# Sequence edits to a nanobody modelled against an Asteroidea DUF4440 protein

The target was a DUF4440 domain-containing protein from Asteroidea, possibly a single domain of it.

Target sequence: MSELRQAIDKQNAEFEKHFAANDMEALKKLYTDDCRLMPHGKDTQIGSQSIPEIFGEVIKAGGTSLSLVADEVGPLGPVGTGDMVFERGHYKFSKPDGSAFAVGKHVVIWKKTSEGYKLYIDIFNDN

Starting nanobody (VHH), numbered sequentially along the chain: EVQLVESGGGVVQPGGSLRLSCVASRISIRDAYMAWYRQTPGNQRDWLATILTVDRIYYADSVKGRFTVSRDNAKNTVYLQMNSLRPEDTALYYCRDLKRDYWGQGTLVTVSS

Predicted structure:
Amino acid sequence: MSELRQAIDKQNAEFEKHFAANDMEALKKLYTDDCRLMPHGKDTQIGSQSIPEIFGEVIKAGGTSLSLVADEVGPLGPVGTGDMVFERGHYKFSKPDGSAFAVGKHVVIWKKTSEGYKLYIDIFNDN
Amino acid sequence: EVQLVESGGGVVQPGGSLRLSCVASRISIRDAYMAWYRQTPGNQRDWLATILTVDRIYYADSVKGRFTVSRDNAKNTVYLQMNSLRPEDTALYYCRDLKRDYWGQGTLVTVSS
């Protein structure tokens, strides 16, 4: 497993943890302030202010836990800088009883910051 | 890879109590979504309760108020405390890792006089 893959897997695990906690402010902090969120069924949201509403609504609707799987991770831009990283992956939101709430796929562009990798562009849609 | 082992089942009188244990290996339950189910012969497994990574807990209506889920991260164990047991609680009880979809072998609870 590459160092980039390990770094992204770690951030996805933090995402899962904060979502399970319904800690929407902690989720928001995983995104850059100027992020682009492109959720299923909505126009692009500019900035991280929409994160609590988008993911909070999933929990309210019954999707109370999340599994994130990175399928492919690699660098963008100049070799060796690591400033930008792409991730292609898939997700499952689940109900409390373990059944599926929503299953889909995503592409994320991660930006390296002084606090580590944060989500910059996040597009996802249900299958 | 993940192994879940339930224990604590047995025979108990109506109105009695039992505590079931689910010991996990090869994962830390601190980072797992854990759930309890039960099954009677000829029927599908019924969901009972789920405990998420931050002790956010959900119960099925049929057991709410009588059953309590908890965990001990140091022992890598999830518990199901069952109180006010009824004959209809007789079943094979399973724990499950929801994220990885692993099941234990089950432990039998019989509620009868």
């Amino acid at each position: 497993m590459s160092e980039l893959r390990q770094a992204i897997d770690k951030q996805n695990a933090e995402f899962e943890k904060h979502f399970a906690a319904n800690d929407m402010e902690a989720l928001k902090k995983l995104y850059t302030d100027d992020c682009r969120l492109m959720p299923h069924g909505k126009d692009t949201q500019i900035g991280s202010q929409s994160i609590p509403e988008i993911f909070g609504e999933v929990i309210k609707a019954g999707g109370t836990s999340l599994s994130l799987v990175a399928d492919e991770v690699g660098p963008l831009g100049p070799v060796g800088t690591g400033d930008m990283v792409f991730e292609r992956g898939h997700y499952k939101f689940s109900k409390p009883d373990g059944s599926a709430f929503a299953v889909g796929k995503h592409v994320v562009i991660w930006k390296k910051t002084s606090e580590g990798y944060k989500l910059y562009i996040d597009i996802f849609n249900d299958n | 890879e993940v192994q879940l082992v339930e224990s604590g089942g047995g025979v108990v009188q109506p109105g009695g109590s039992l505590r079931l244990s689910c010991v996990a290996s090869r994962i830390s339950i601190r980072d797992a979504y854990m759930a309890w189910y039960r099954q009677t012969p000829g029927n599908q497994r019924d969901w009972l309760a789920t405990i998420l990574t931050v002790d956010r807990i959900y119960y099925a209506d049929s057991v709410k108020g009588r059953f309590t889920v908890s965990r001990d991260n140091a022992k890598n164990t999830v518990y199901l405390q069952m109180n006010s047991l009824r004959p209809e609680d007789t079943a094979l009880y399973y724990c499950r890792d929801l994220k990885r979809d692993y099941w234990g072998q089950g432990t039998l609870v019989t509620v009868s006089s």

All structures and effects on binding described here were computed, and none was measured.

## CDR2 and its neighbours

Trial 1 introduced T50E/R56E/L98N. In CDR2, T50 had hydrogen-bonded to the backbone of target P96, while R56 bonded to the backbone of target A20 and lay against A21. L98 in CDR3 touched target G98. Predicted binding was greatly reduced, with no reliable pose. Two new carboxylates, neither able to donate a hydrogen bond, may have been poor partners for the target backbone.

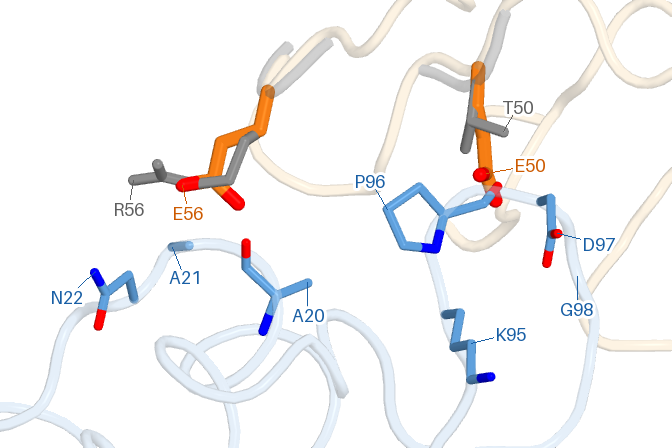
R56E and T50E (old side chains gray, new orange) are overlaid on the earlier pose near target A20–N22 and K95–G98 (blue). Each close-up shows one of several predicted models, with close polar atoms joined by dashes; the text goes by what most predictions agree on, which may be fewer bonds.

Trial 2 combined T50V/Y58T, altering the hydrogen-bond partner of target P96 and the CDR2 ring that rested on target T64 and P96. The result was a large reduction in predicted binding, and the complex could not be placed with confidence. Valine lacks a hydroxyl and threonine offers little packing surface, so both holds on P96 may have weakened.

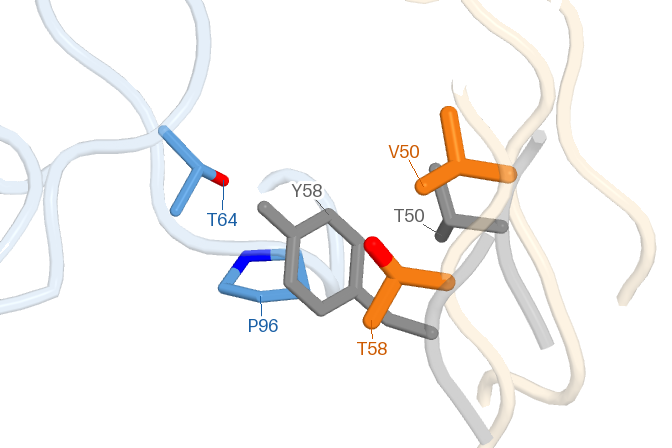
Y58T and T50V are shown with target T64 and P96.

In trial 3, R56Y/Y58R exchanged the arginine beside target A20 and A21 with the tyrosine on T64 and P96. Predicted binding was sharply reduced and the pose became uncertain. Composition had not changed, so the placement of ring and charge presumably mattered.

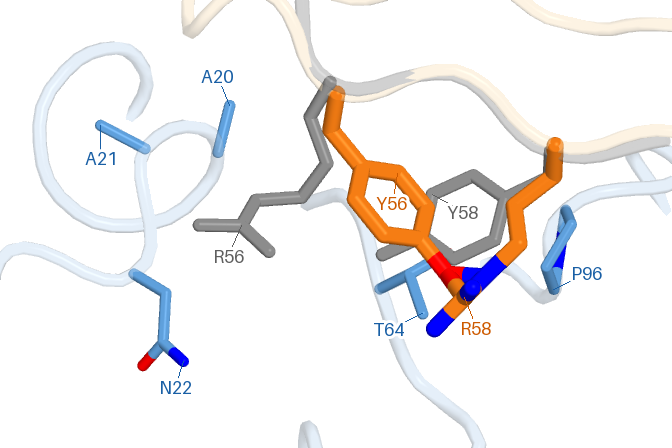
R56Y and Y58R are overlaid on the earlier pose beside target A20–N22, T64 and P96.

Trial 4, T53W/R56M/Y58M, changed the same two residues along with T53, which grazed target K17 and A20. Predicted binding was much reduced, and no dependable pose emerged. Methionine reproduces neither arginine's hydrogen bonding nor tyrosine's flat face, and tryptophan may have crowded the target helix.

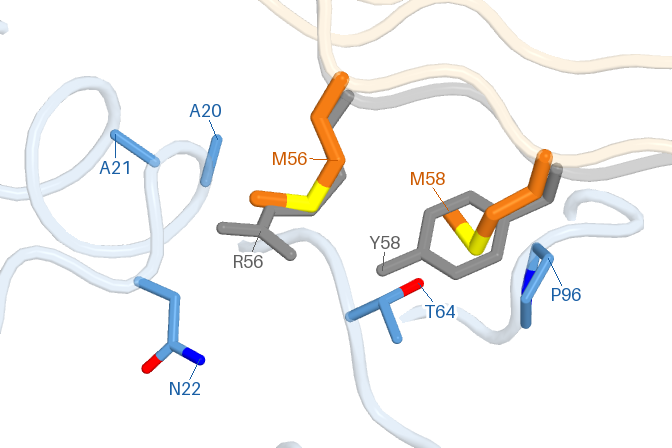
R56M and Y58M are shown with target A20–N22, T64 and P96.

Trial 5 made T50E/L52V/R56K. Besides the residues bonded to target P96 and A20, it replaced L52, which lay against target A20 and S65. Predicted binding was strongly reduced, leaving the pose unresolved. Keeping a positive charge at 56 was not enough in this combination, perhaps because glutamate again displaced the T50 hydroxyl.

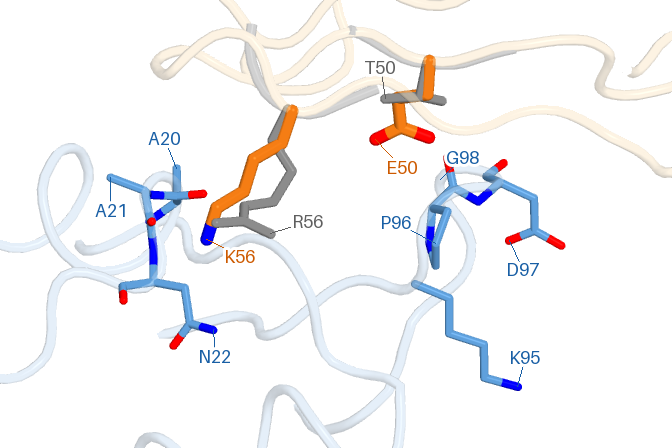
R56K and T50E are overlaid on the earlier pose near target A20–N22 and K95–G98.

## CDR1, CDR3 and adjoining CDR2 positions

Trial 6, Y58T/K99H, replaced the ring on target T64 and P96 and the CDR3 lysine that formed a salt bridge with target E16. Predicted binding was greatly reduced, without a trustworthy pose. The shorter, mostly neutral histidine would be a weaker partner for E16, although losing the ring could also explain the result.

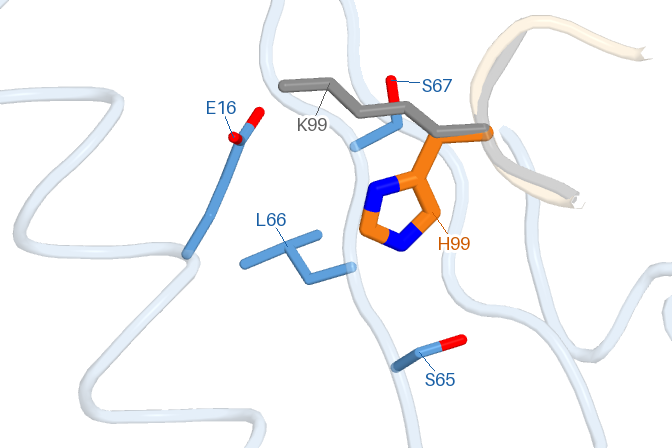
K99H is overlaid on the earlier pose near target E16 and S65–S67.

Trial 7 applied Y33E/R96K to the starting design, still the incumbent. Y33 in CDR1 had contacted target A20 and S65 and hydrogen-bonded to the L66 backbone, while R96 in CDR3 only brushed target D97 and G98. Predicted binding improved, and the variant became the incumbent. E33 hydrogen-bonded to target S65, and K96 had no persistent contact. Binder K99 took up a bond to the target L66 backbone and T53 settled against target A21, while V54 and L98 lost their packing. Removing the bulky ring may have made room for this more polar arrangement.

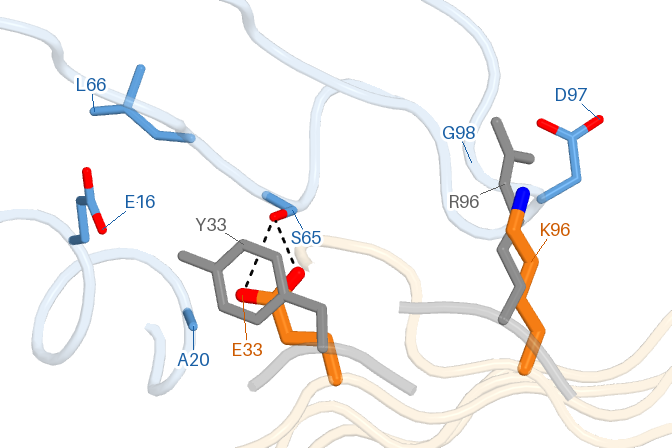
Y33E and R96K are shown with target E16, A20, S65, L66, D97 and G98.

Trial 8, I57L/K96R, changed two residues that had no lasting contact with the target. Predicted binding improved, and both edits were carried forward, leaving the incumbent as Y33E/I57L relative to the start. L57 stayed clear of the target and the restored R96 just reached target D97. These sparse contacts did not explain the gain.

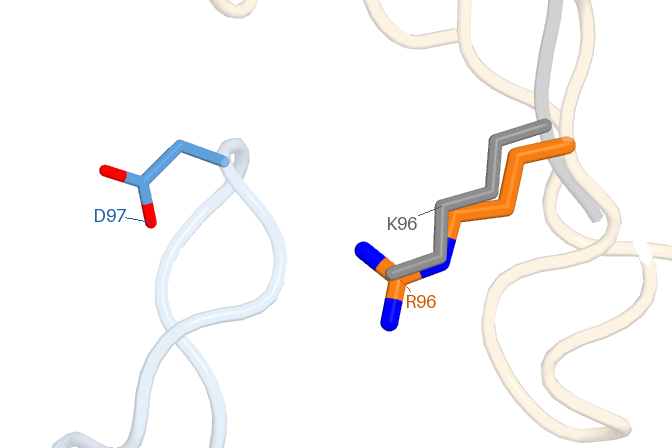
K96R is shown with target D97.

In trial 9, E33Y/L57T replaced the glutamate bonded to target S65 and the non-contacting leucine. Predicted binding was reduced. Y33 recovered its original contacts, and binder L52 and L98 packed against target S65 and G98 respectively, but K99 lost its bond to the target L66 backbone. This mirrored trial 7 and suggested a preference for glutamate at 33, though the edit at 57 could have contributed.

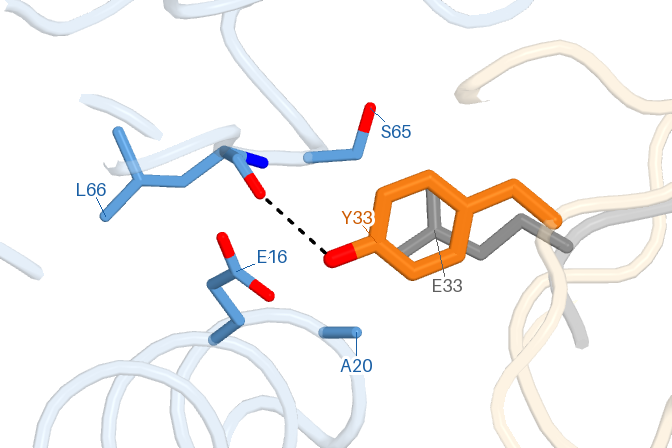
E33Y is shown with target E16, A20, S65 and L66.

## The binder face against target K17–N22 and T64

Trial 10 introduced R56M/R96A. In the incumbent, R56 lay along target A21 and N22, and R96 lightly touched target D97. The pair reduced predicted binding. M56 kept only the A21 contact and A96 made none, although binder V54 regained target A21. Arginine's polar tip probably suited N22 better, but the loss of positive charge near D97 may also have counted.

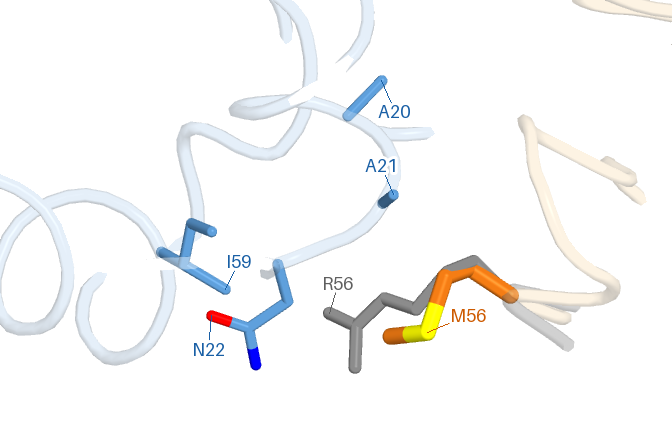
R56M is shown with target A20–N22 and I59.

Trial 11, L52S/Y58F, altered two residues that now both touched target T64, with Y58 also covering P96. Predicted binding was reduced. F58 preserved both ring contacts, whereas S52 no longer engaged the target. Binder V54 gained target A20 and A21 and L98 gained G98, while T53 lost A21 and R56 lost N22. Serine may have been too short to replace leucine's packing with another interaction.

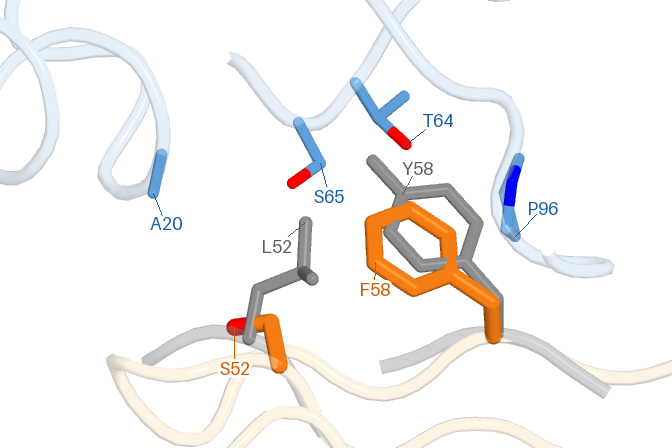
Y58F and L52S are shown with target A20, T64, S65 and P96.

Trial 12 combined D31N/E33D/Y58F. D31 in CDR1 had packed against target K17 and formed a salt bridge with it, E33 bonded to target S65, and Y58 covered T64 and P96. A large reduction in predicted binding followed. N31 lost K17 and D33 scarcely reached S65, while F58 held its contacts. Binder V54 replaced T53 on target A21, and R56 left N22. Shortening the acid at 33 while neutralising 31 plausibly loosened CDR1.

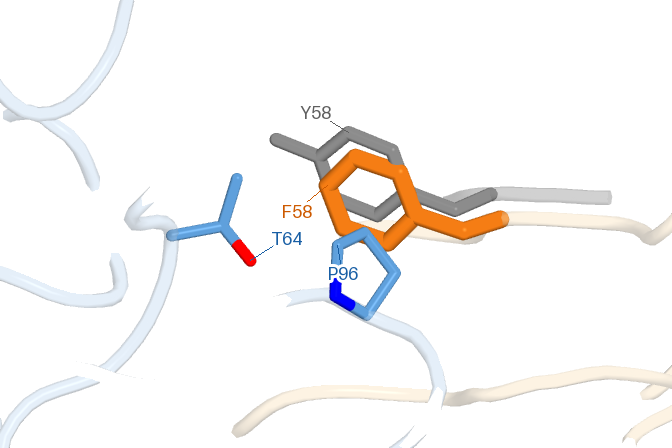
Y58F is shown with target T64 and P96.

In trial 13, D31G/R56P replaced the partner of target K17 and the arginine along A21 and N22. Predicted binding was reduced. G31 made no stable contact, P56 touched only A21, and binder T53 lost target A21. Contacts had been given up with nothing added, and proline may also have constrained CDR2.

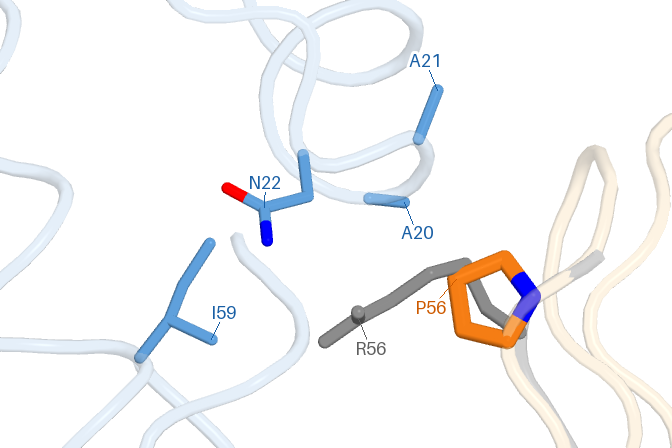
R56P is shown with target A20–N22 and I59.

Trial 14, D31I/T53S/R56K, changed the same two positions plus T53, which now rested on target A20 and A21. Predicted binding was greatly reduced. I31 and S53 had no sustained contacts, and K56 only skimmed target A20–N22. Binder V54 gained target A20 and A21, but L52 left T64. The face along the helix appeared to have loosened at several points together.

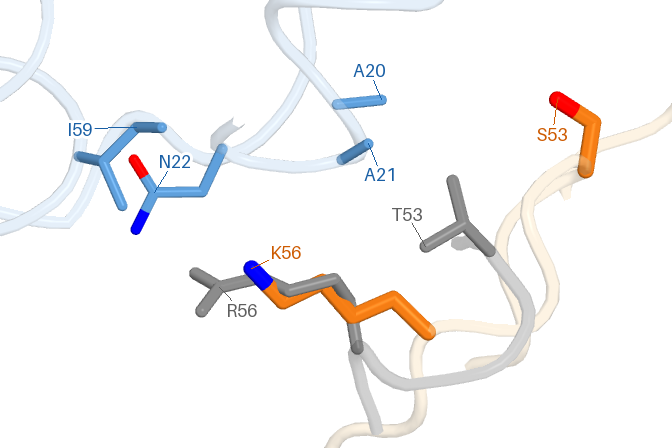
R56K and T53S are shown with target A20–N22 and I59.

Trial 15 made T53P/R56F/K99Y. T53 and R56 had together covered target A20–N22, and K99 engaged target E16 and the L66 backbone. Predicted binding was sharply reduced, and no credible pose was found. Proline may have distorted CDR2, and neither aromatic residue could supply the charge it replaced.

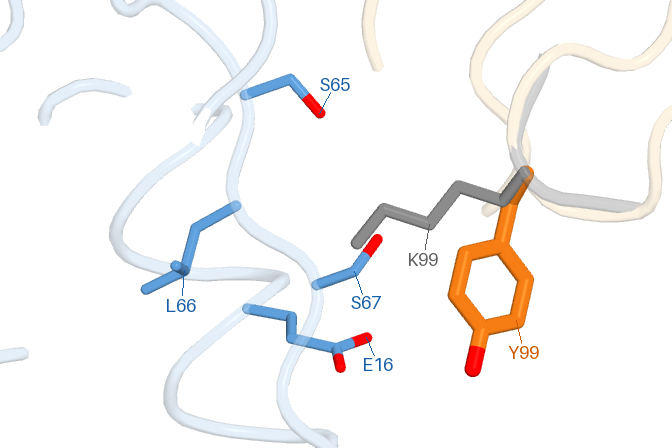
K99Y is overlaid on the earlier pose near target E16 and S65–S67.

Trial 16, D31Y/L52K/Y58L, replaced the aspartate paired with target K17, the leucine on T64 and the tyrosine on T64 and P96. Predicted binding was much reduced, and the binder's position was uncertain. Lysine may have been hard to accommodate at 52, and every other variant lacking a ring at 58 had also lost its pose.

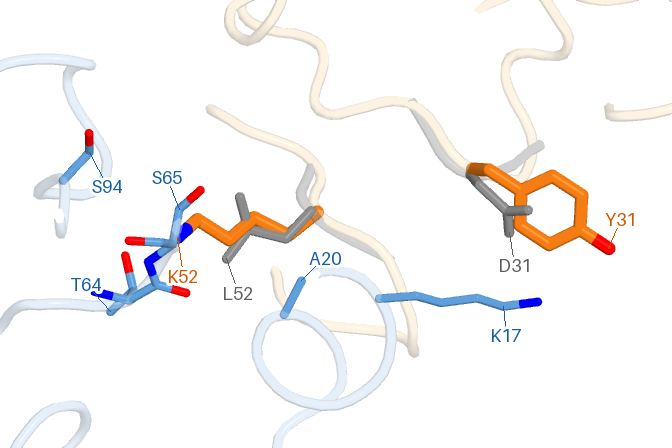
D31Y and L52K are overlaid on the earlier pose near target K17, A20, T64, S65 and S94.

Trial 17 applied D31G/L52N/Y58F to those same three contact residues. Predicted binding improved, and this variant became the incumbent. N52 hydrogen-bonded to the target A20 backbone, F58 retained T64 and P96, and G31 made no lasting contact. Binder V54 covered target A20 and A21, while T53 lost A21, R56 lost N22 and K99 lost its salt bridge to E16. The new backbone bond, which serine had not made in trial 11, was a plausible source of the gain, although no variant isolated L52N.

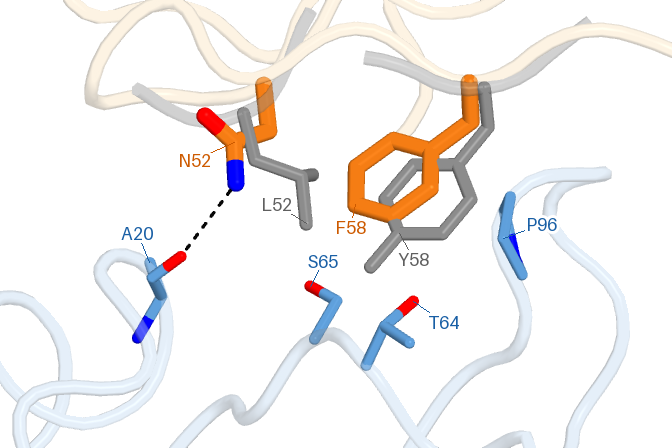
Y58F and L52N are shown with target A20, T64, S65 and P96.

## The interface as a whole

The best design was that of trial 17, carrying D31G/Y33E/L52N/I57L/Y58F. Its predicted binding was greatly improved over the start, and its interface was modelled with confidence.

Its sequence was: EVQLVESGGGVVQPGGSLRLSCVASRISIRGAEMAWYRQTPGNQRDWLATINTVDRLFYADSVKGRFTVSRDNAKNTVYLQMNSLRPEDTALYYCRDLKRDYWGQGTLVTVSS

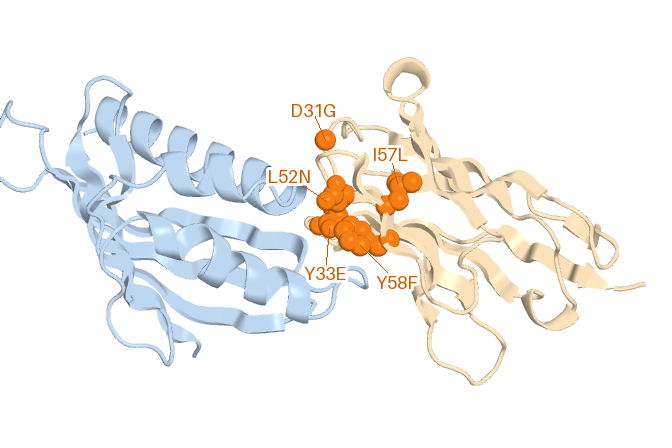
The whole final complex is shown with the target pale blue, the binder pale orange and side chains differing from the start as orange spheres.

The predictions favored hydrogen bonds to the target backbone, supported by packing on small residues. At the target P96–D97 loop, binder T50 and framework W47 bonded to the P96 backbone, framework Y37 bonded to that of D97, and W47 packed on both residues. Y37 and W47 were never varied. Binder position 58 suited an aromatic ring over target T64 and P96, with no apparent need for a hydroxyl. Target S65 was best met by glutamate at 33, and the helix at target A20–A21 by an amide at 52, nonpolar V54 and the long side chain of R56.

The predictions disfavored variants that replaced T50, R56 or the ring at 58, shortened E33, or placed valine, serine or lysine at 52. Changes to T53 and K99 also appeared only in variants with reduced predicted binding. All were tested in combination, so individual blame remained uncertain. Salt bridges to target E16 and K17 appeared dispensable, since the best design had neither.